# Reading a nanobody interface, change by change

The binder studied here covers a patch of beta strands, bordered by loops and a short helical stretch, on a cyclophilin TM1367-like domain-containing protein from Nitrospirota. All structures and outcomes below are computer predictions of binding, with nothing measured in a laboratory.

Target sequence: MTAPAKRIRIIIGGVRLEAELRKTKTADEVYAALPVTAAISTWGEEFYFPISGVRDYRETATTQVKVGDIAFWGAGKVLAIFFGRTPMSVGIDPVPADRVNIIGTIIGDATKLRQVMDVATIQLEPV

Starting nanobody: QVQLVESGGGLVQPGRSLRLSCAASGYTFNFLYMAWYRQAPGKQRELVASILHNGWTDYADSVKGRFTISRDNGKNTVYLQMNSLKPEDTAVYYCNVNSDDYWGQGTQVTVSS

Modelled complex:
């Protein structure tokens, strides 16, 4: 019997989404750092923002992500949320700038984040 | 293919300055991450400074306050202003963009009294 997956709430302007975290050490450290309020930056249809106190255990080191994925990028000390094409994308899928460690995935339609690309602040909370 | 061309190295006396440049080509988009690394003889390559597309920077402790990284997104070029150079800054300096596997030939910086 395993513990249920941890869930987080993502709040950007008027958009509220939930995500399910992976059962990994890196994801657990992300969860332990919540709540987080941070300034958002964009890179195509990717939000990224700082998070402190997280060690990258490299449970994944991949450039293959999908819409809705949330990843830690240790070199940048940021979380990234992918909701569509990035400047490195060839097709419709996101392509990160570097290998990332996927720590969770948005439940439901992550493309709603297109509505809030001009919003300056993200909040992440435990559910 | 990403191509990286570093320039600006040389031999200088301690306390002097150098400015390194690295032009990156092979993409039509701005790189999210650009960085300078250095490698001294017999040592591992180490991060010196990094800069993100949005202008956020990070520095190794040994260079904070002396080195400044900057970028020109329109030219896909990253710069390293190195002030108050010390003999321990002697190394080959490499730029890096978006990938651990893309390294140029590097540019030699030698600081000698």
């Amino acid at each position: 019997m395993t513990a249920p997956a941890k869930r987080i709430r993502i709040i950007i302007g008027g958009v509220r989404l939930e995500a399910e975290l992976r059962k990994t050490k890196t994801a657990d450290e992300v969860y332990a750092a919540l709540p987080v309020t941070a300034a958002i930056s964009t890179w195509g249809e990717e939000f990224y923002f700082p998070i402190s106190g997280v060690r990258d255990y490299r449970e994944t080191a991949t450039t293959q992500v999908k819409v809705g994925d949330i990843a830690f990028w240790g070199a940048g000390k940021v979380l990234a949320i992918f909701f569509g094409r990035t400047p490195m994308s060839v097709g419709i899928d996101p392509v990160p700038a570097d290998r990332v460690n996927i720590i969770g995935t948005i439940i439901g339609d992550a493309t709603k984040l297109r509505q809030v690309m001009d919003v300056a602040t993200i909040q992440l909370e435990p559910v | 293919q990403v191509q990286l061309v570093e320039s600006g190295g040389g031999l200088v006396q301690p306390g002097r300055s150098l400015r390194l440049s690295c032009a990156a080509s092979g993409y039509t988009f701005n790189f999210l991450y650009m960085a300078w690394y250095r490698q001294a003889p017999g040592k591992q390559r180490e991060l010196v400074a990094s800069i993100l597309h949005n202008g956020w920077t990070d520095y190794a402790d040994s260079v904070k306050g002396r080195f400044t990284i900057s970028r020109d997104n329109g030219k896909n070029t990253v710069y390293l202003q190195m002030n108050s150079l010390k003999p321990e800054d002697t190394a080959v300096y490499y730029c890096n963009v978006n990938s651990d596997d893309y390294w140029g030939q590097g540019t030699q910086v030698t600081v000698s009294s």

Residues are numbered sequentially along each chain, without an antibody numbering scheme. Changes always refer to the binder, whose binding loops are CDR1, CDR2 and CDR3. Each design builds on the current lead, initially the starting nanobody, which cannot be placed reliably on the target.

## Design 1

What happens when CDR1, with no contacts yet established, takes Phe29 to Met and Leu32 to Phe?

Expected binding stays about the same, and both changes are dropped. The nanobody's placement remains uncertain.

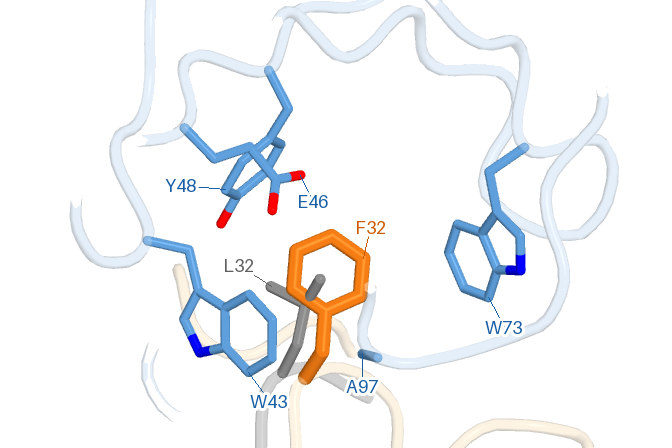
Leu32 to Phe near target Trp43, Tyr48 and Ala97, with the old side chain gray, the new one orange and target residues blue. These views use one predicted model apiece and draw its polar contacts as dashes; some don't hold up in repeat predictions, and the text doesn't count them.

## Design 2

In CDR3, where contacts are equally uncertain, what does Asn98 to Ser do?

Predicted binding hardly moves, so the starting sequence stays. Ser98 hydrogen-bonds to target Asp98, apparently to little benefit.

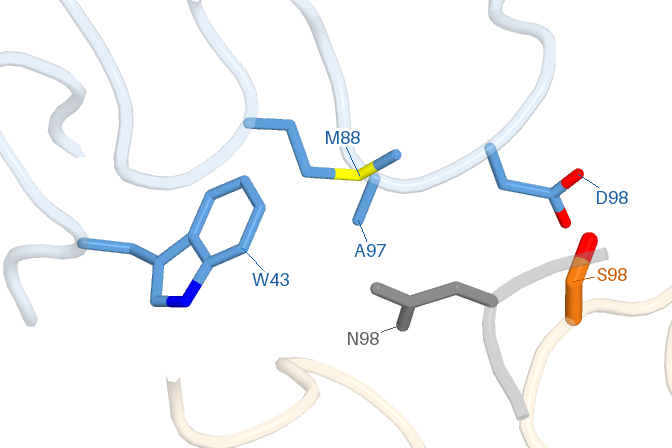
Asn98 to Ser near target Ala97 and Asp98.

## Design 3

CDR2 also lacks defined partners. How does Leu52 to Phe fare?

This design is expected to be a stronger binder and becomes the current lead. It adopts a defined pose, with Phe52 against target Tyr48, Trp73, Gly76 and Val78. A broad ring probably fills this largely nonpolar patch better than leucine.

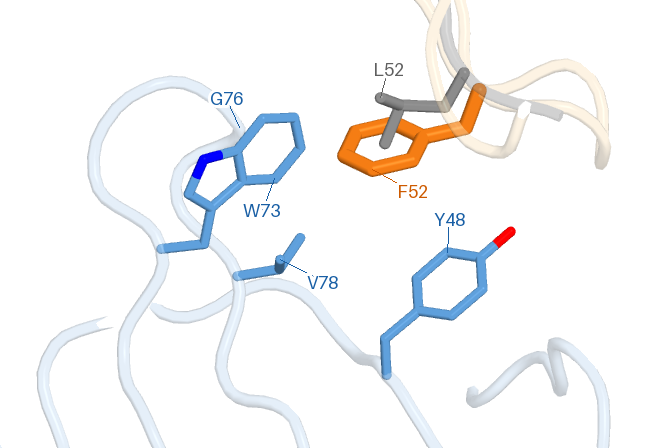
Leu52 to Phe among target Tyr48, Trp73, Gly76 and Val78.

## Design 4

Phe29 now touches target Met88, Leu32 meets target Trp43, Tyr48 and Ala97, and Asn98 shares that alanine. What follows from Phe29 to Ser, Leu32 to Pro, Phe52 to Leu and Asn98 to Leu?

A much weaker binder is expected, and the design is discarded. No reliable pose remains. Losing the Phe52 ring likely contributes, and proline may distort CDR1.

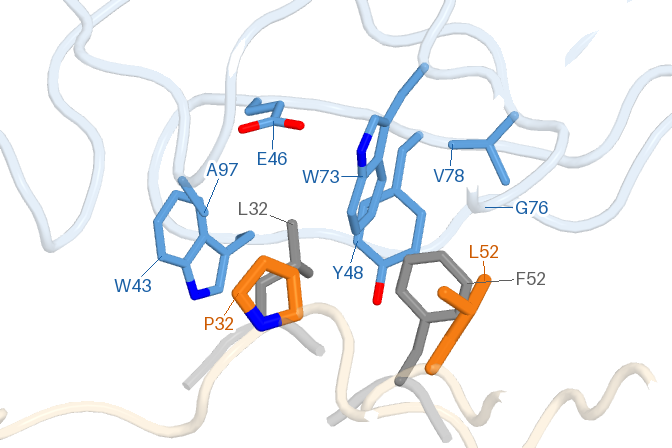
Leu32 to Pro and Phe52 to Leu near target Trp43, Tyr48 and Trp73.

## Design 5

Against target Trp43, Tyr48 and Ala97, what does Leu32 to Ile do alone?

Expected strength is essentially unchanged, and leucine stays. The similarly sized isoleucine keeps all three partners. Binder Asn54 loses its hydrogen bond to target Tyr48 at no evident cost.

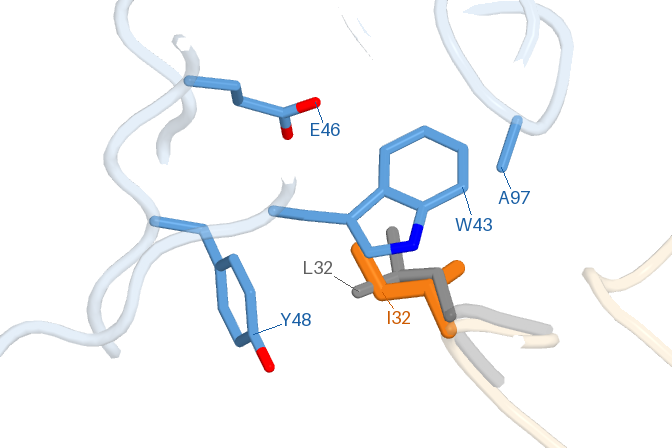
Leu32 to Ile beside target Trp43, Tyr48 and Ala97.

## Design 6

Asn30 only grazes target Trp43. What comes of Asn30 to Leu?

The design is expected to bind about as well as the current lead, which stands. Leucine also just brushes Trp43, probably too peripherally to bury much surface.

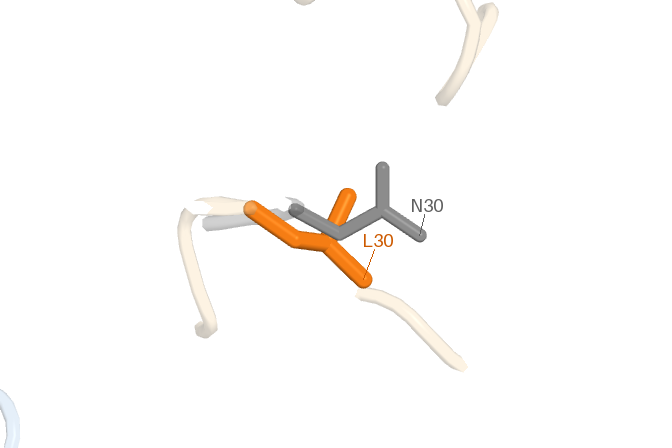
Asn30 to Leu, with no target residue near enough to show.

## Design 7

Phe29 contacts target Met88, Asn30 and Phe31 skim target Trp43, and Asn54 hydrogen-bonds to target Ser41 and Tyr48. What about Phe29 to Arg, Asn30 to Gly, Phe31 to Arg and Asn54 to Asp?

Together they give a far weaker predicted binder, and none is kept. The pose becomes uncertain. Three new charges may be hard to accommodate, but no single change can be blamed.

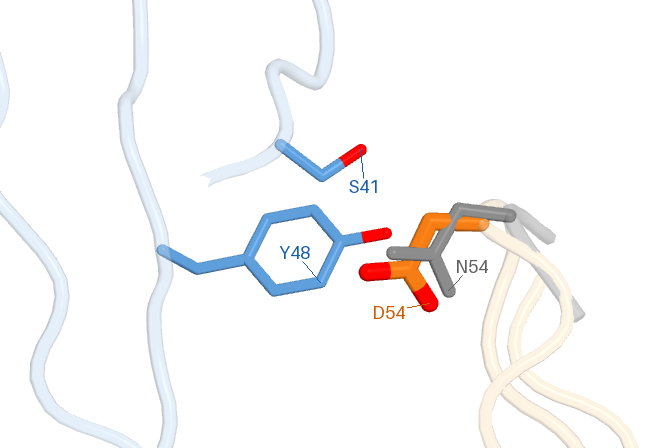
Asn54 to Asp, overlaid on the earlier pose beside target Ser41 and Tyr48.

## Design 8

Tyr27 has no lasting target contact, while Asn98 rests on target Ala97. How do Tyr27 to Gln and Asn98 to Asp fare?

The pair is expected to make a much stronger binder, and both carry forward. Gln27 grazes target Met88, binder Asp98 still meets Ala97, and Phe29 gains contact with target Trp43. CDR1 may settle more favorably, though these modest differences do not fully explain the gain.

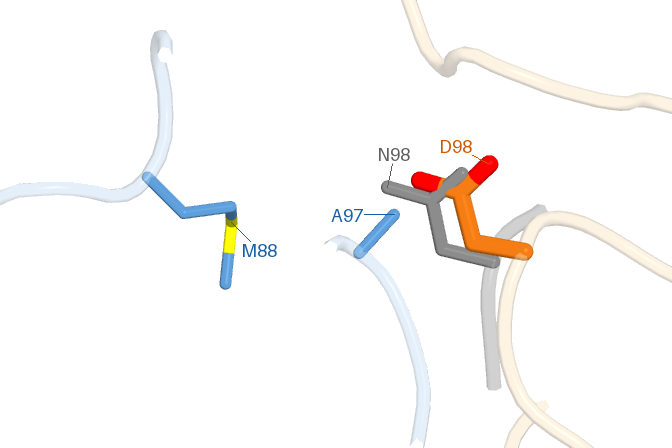
Asn98 to Asp near target Met88 and Ala97.

## Design 9

Leu32 sits against target Trp43, Tyr48 and Ala97, and Asp101 in CDR3 forms a salt bridge with target Arg99. What do Leu32 to Trp and Asp101 to Tyr bring?

Predicted binding is far weaker, so both are rejected. The nanobody has no dependable placement. Tryptophan may crowd its site, and tyrosine cannot replace the charge pair.

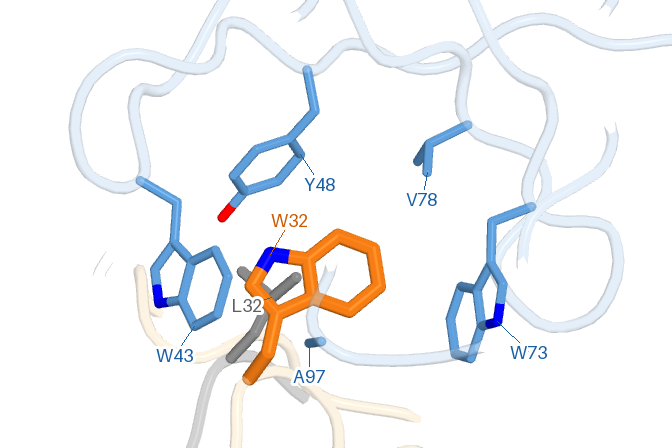
Leu32 to Trp among target Trp43, Tyr48, Trp73 and Ala97.

## Design 10

With Phe29 on target Trp43, Pro87 and Met88, and Asp101 paired with target Arg99, what follows from Phe29 to Ser and Asp101 to Gly?

This is expected to be a much weaker binder, and the current lead holds. Neither new residue maintains a contact, and binder His53 loses hydrogen bonds to target Tyr48 and the Thr42 backbone. The missing salt bridge or shifted loops could be responsible.

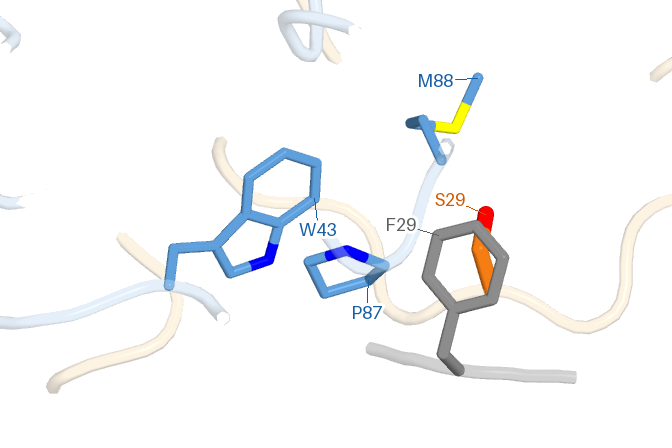
Phe29 to Ser near target Trp43, Pro87 and Met88.

## Design 11

Phe29 has those same three partners, and Asn30 brushes target Trp43. What about Phe29 to Ile with Asn30 to Ser?

Expected binding weakens sharply, and neither change is retained. Without a trustworthy pose, contacts cannot explain why.

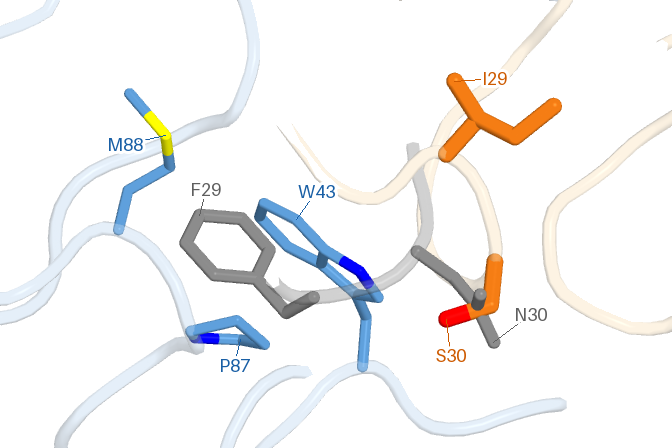
Phe29 to Ile and Asn30 to Ser, overlaid on the earlier pose near target Trp43, Pro87 and Met88.

## Design 12

Tyr33 in CDR1 lies against target Trp73 and Gly76 and hydrogen-bonds to the Ala75 backbone. Phe52 fills the neighboring patch. How do Tyr33 to Ser and Phe52 to Tyr fare?

The prediction is a far weaker binder, which is set aside. Its placement is unresolved. Serine gives up a ring, while the added hydroxyl at position 52 may be costly to bury.

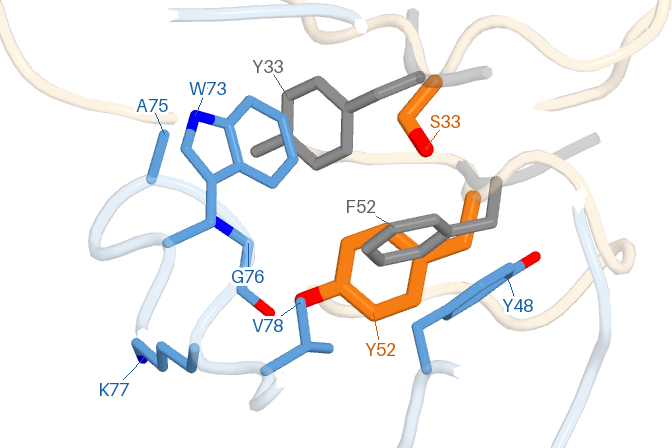
Tyr33 to Ser and Phe52 to Tyr, overlaid on the earlier pose near target Tyr48, Trp73 and Val78.

## Design 13

Tyr33 contacts target Trp73, Ala75 and Gly76, and Ser99 in CDR3 hydrogen-bonds to target Asp98. What do Tyr33 to Trp and Ser99 to Ala do?

A stronger binder is expected, and it becomes the current lead. Trp33 meets target Trp73 and Ala75, and Ala99 also touches Trp73. Nonpolar packing around that ring seems to outweigh the lost hydrogen bonds, though the credit cannot be divided.

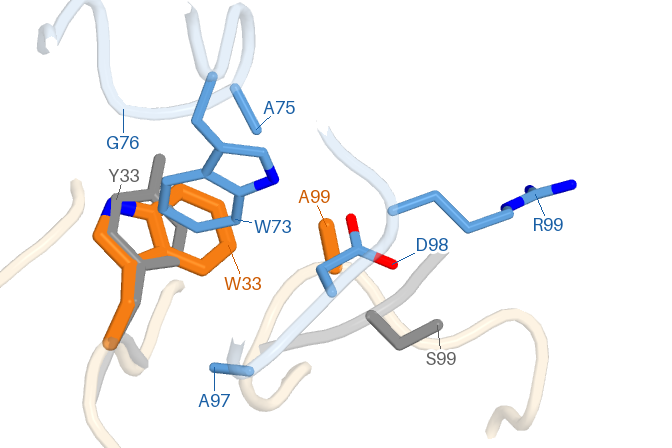
Tyr33 to Trp and Ser99 to Ala near target Trp73, Ala75 and Asp98.

## Design 14

Trp56 in CDR2 spans the target strands at Ala39 through Ser41 and Tyr48 through Pro50, while Ala99 touches target Trp73. What comes of Trp56 to Leu and Ala99 to Arg?

They are expected to yield a much weaker binder and are dropped. Leu56 holds no steady contact. Binder Arg99 forms a salt bridge with target Asp98 but approaches the positive target Arg58. Lost packing and repulsion may both contribute.

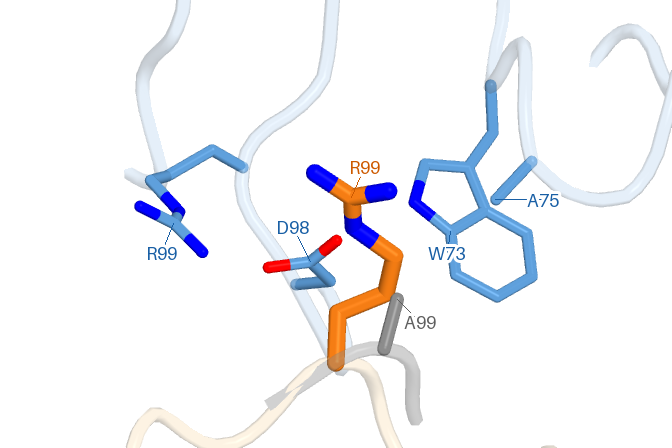
Ala99 to Arg near target Trp73, Asp98 and Arg99.

## Design 15

Phe29 covers target Trp43, Pro87 and Met88, Asn30 skims that tryptophan, and Thr28 and Asp100 lack stable partners. What about Thr28 to Ser, Phe29 to Ser, Asn30 to Asp and Asp100 to Asn?

All four carry forward, as the design is expected to be a stronger binder. Ser29 keeps only Pro87, and binder Asn54 replaces His53 in hydrogen-bonding to target Tyr48. The contacts leave the gain largely unexplained, but the ring at position 29 appears dispensable in this setting.

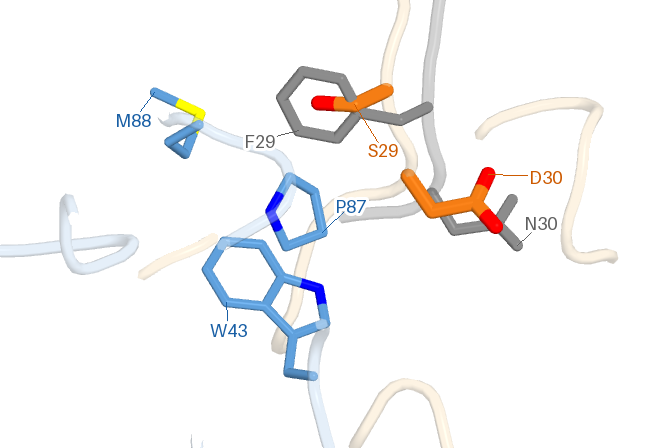
Phe29 to Ser and Asn30 to Asp near target Trp43, Pro87 and Met88.

## Design 16

Gln27 now leans on target Met88, and Trp56 still spans the strands. How do Gln27 to Asn and Trp56 to Phe fare?

Much weaker binding is predicted, leaving the current lead in place. Neither replacement keeps a steady contact. Both preserve the general chemistry but are smaller, so reach probably matters.

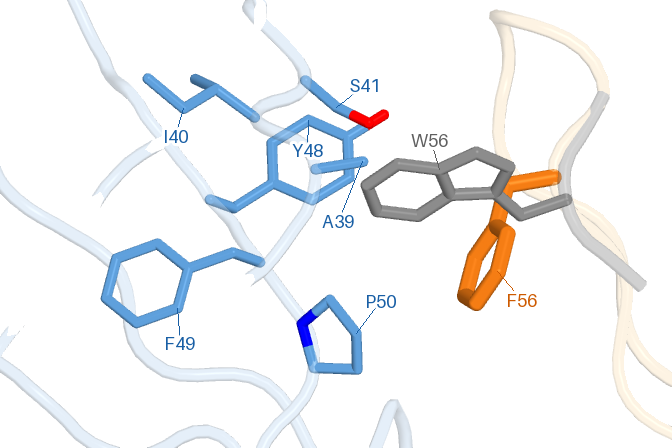
Trp56 to Phe beside target Ala39, Ser41, Tyr48 and Pro50.

## Design 17

Asn54 nestles against target Ser41 and Tyr48, hydrogen-bonding to both. What does Asn54 to Tyr do?

This change alone is expected to make a far weaker binder, so asparagine stays. No clear pose emerges, suggesting that the ring is too bulky for this polar site.

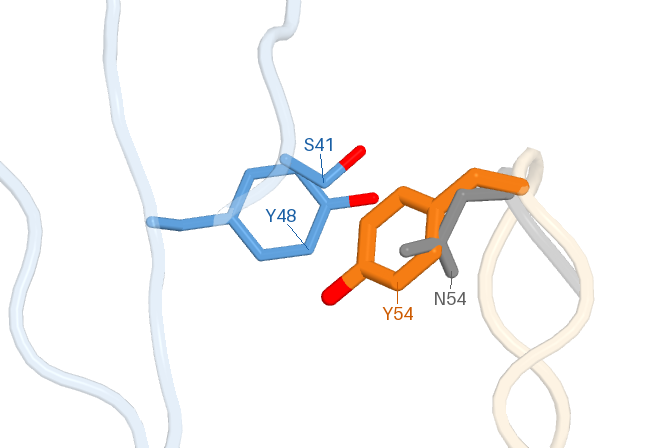
Asn54 to Tyr, overlaid on the earlier pose beside target Ser41 and Tyr48.

## Design 18

Leu32 meets target Trp43, Tyr48 and Ala97, and Asn54 bonds to target Ser41 and Tyr48. What follows from Leu32 to Val and Asn54 to Asp?

The expected result is a much weaker binder, and it is not kept. Its position on the target is doubtful. Valine may fall short of its partners, and aspartate trades a hydrogen-bond donor for a charge.

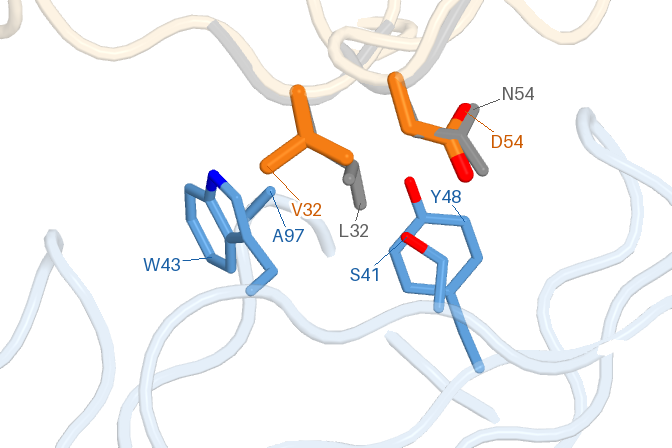
Leu32 to Val and Asn54 to Asp, overlaid on the earlier pose near target Ser41, Trp43, Tyr48 and Ala97.

## What this target wants

Design 15, which inherits the changes of designs 3, 8 and 13, is the best overall. It has a confidently modelled interface and is expected to be a far stronger binder than the start.

Final sequence: QVQLVESGGGLVQPGRSLRLSCAASGQSSDFLWMAWYRQAPGKQRELVASIFHNGWTDYADSVKGRFTISRDNGKNTVYLQMNSLKPEDTAVYYCNVDANDYWGQGTQVTVSS

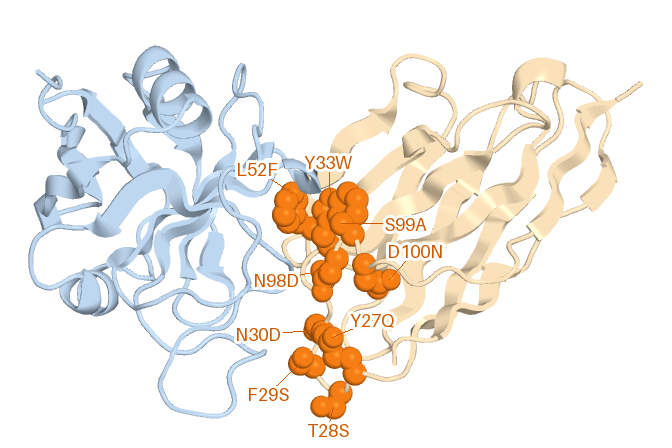
The final complex, with the target pale blue, the binder pale orange and side chains that differ from the start as orange spheres.

The predictions favor an aromatic core on the binder: Phe52 against target Tyr48, Trp73, Gly76 and Val78, Trp56 across the strands, and Trp33 beside target Trp73, introduced with a small Ala99. Of these, only Phe52 has its benefit shown in isolation. They also favor leucine or isoleucine at position 32 and a compact, neutral Asn54 beside target Ser41.

At the rim, binder Gln27 meets target Met88, binder Asp98 touches target Ala97, and binder Asp58 forms a salt bridge with target Lys77. Asp101 seems worth keeping, although its earlier salt bridge is not among the final contacts. Position 29 depends on context.

The clearest thing to avoid is a bulky ring at position 54. Shrinking residue 33 or 56, resizing residue 32, adding a hydroxyl at 52 or placing a charge at 54 also accompanies much weaker predicted binding, though always alongside other changes.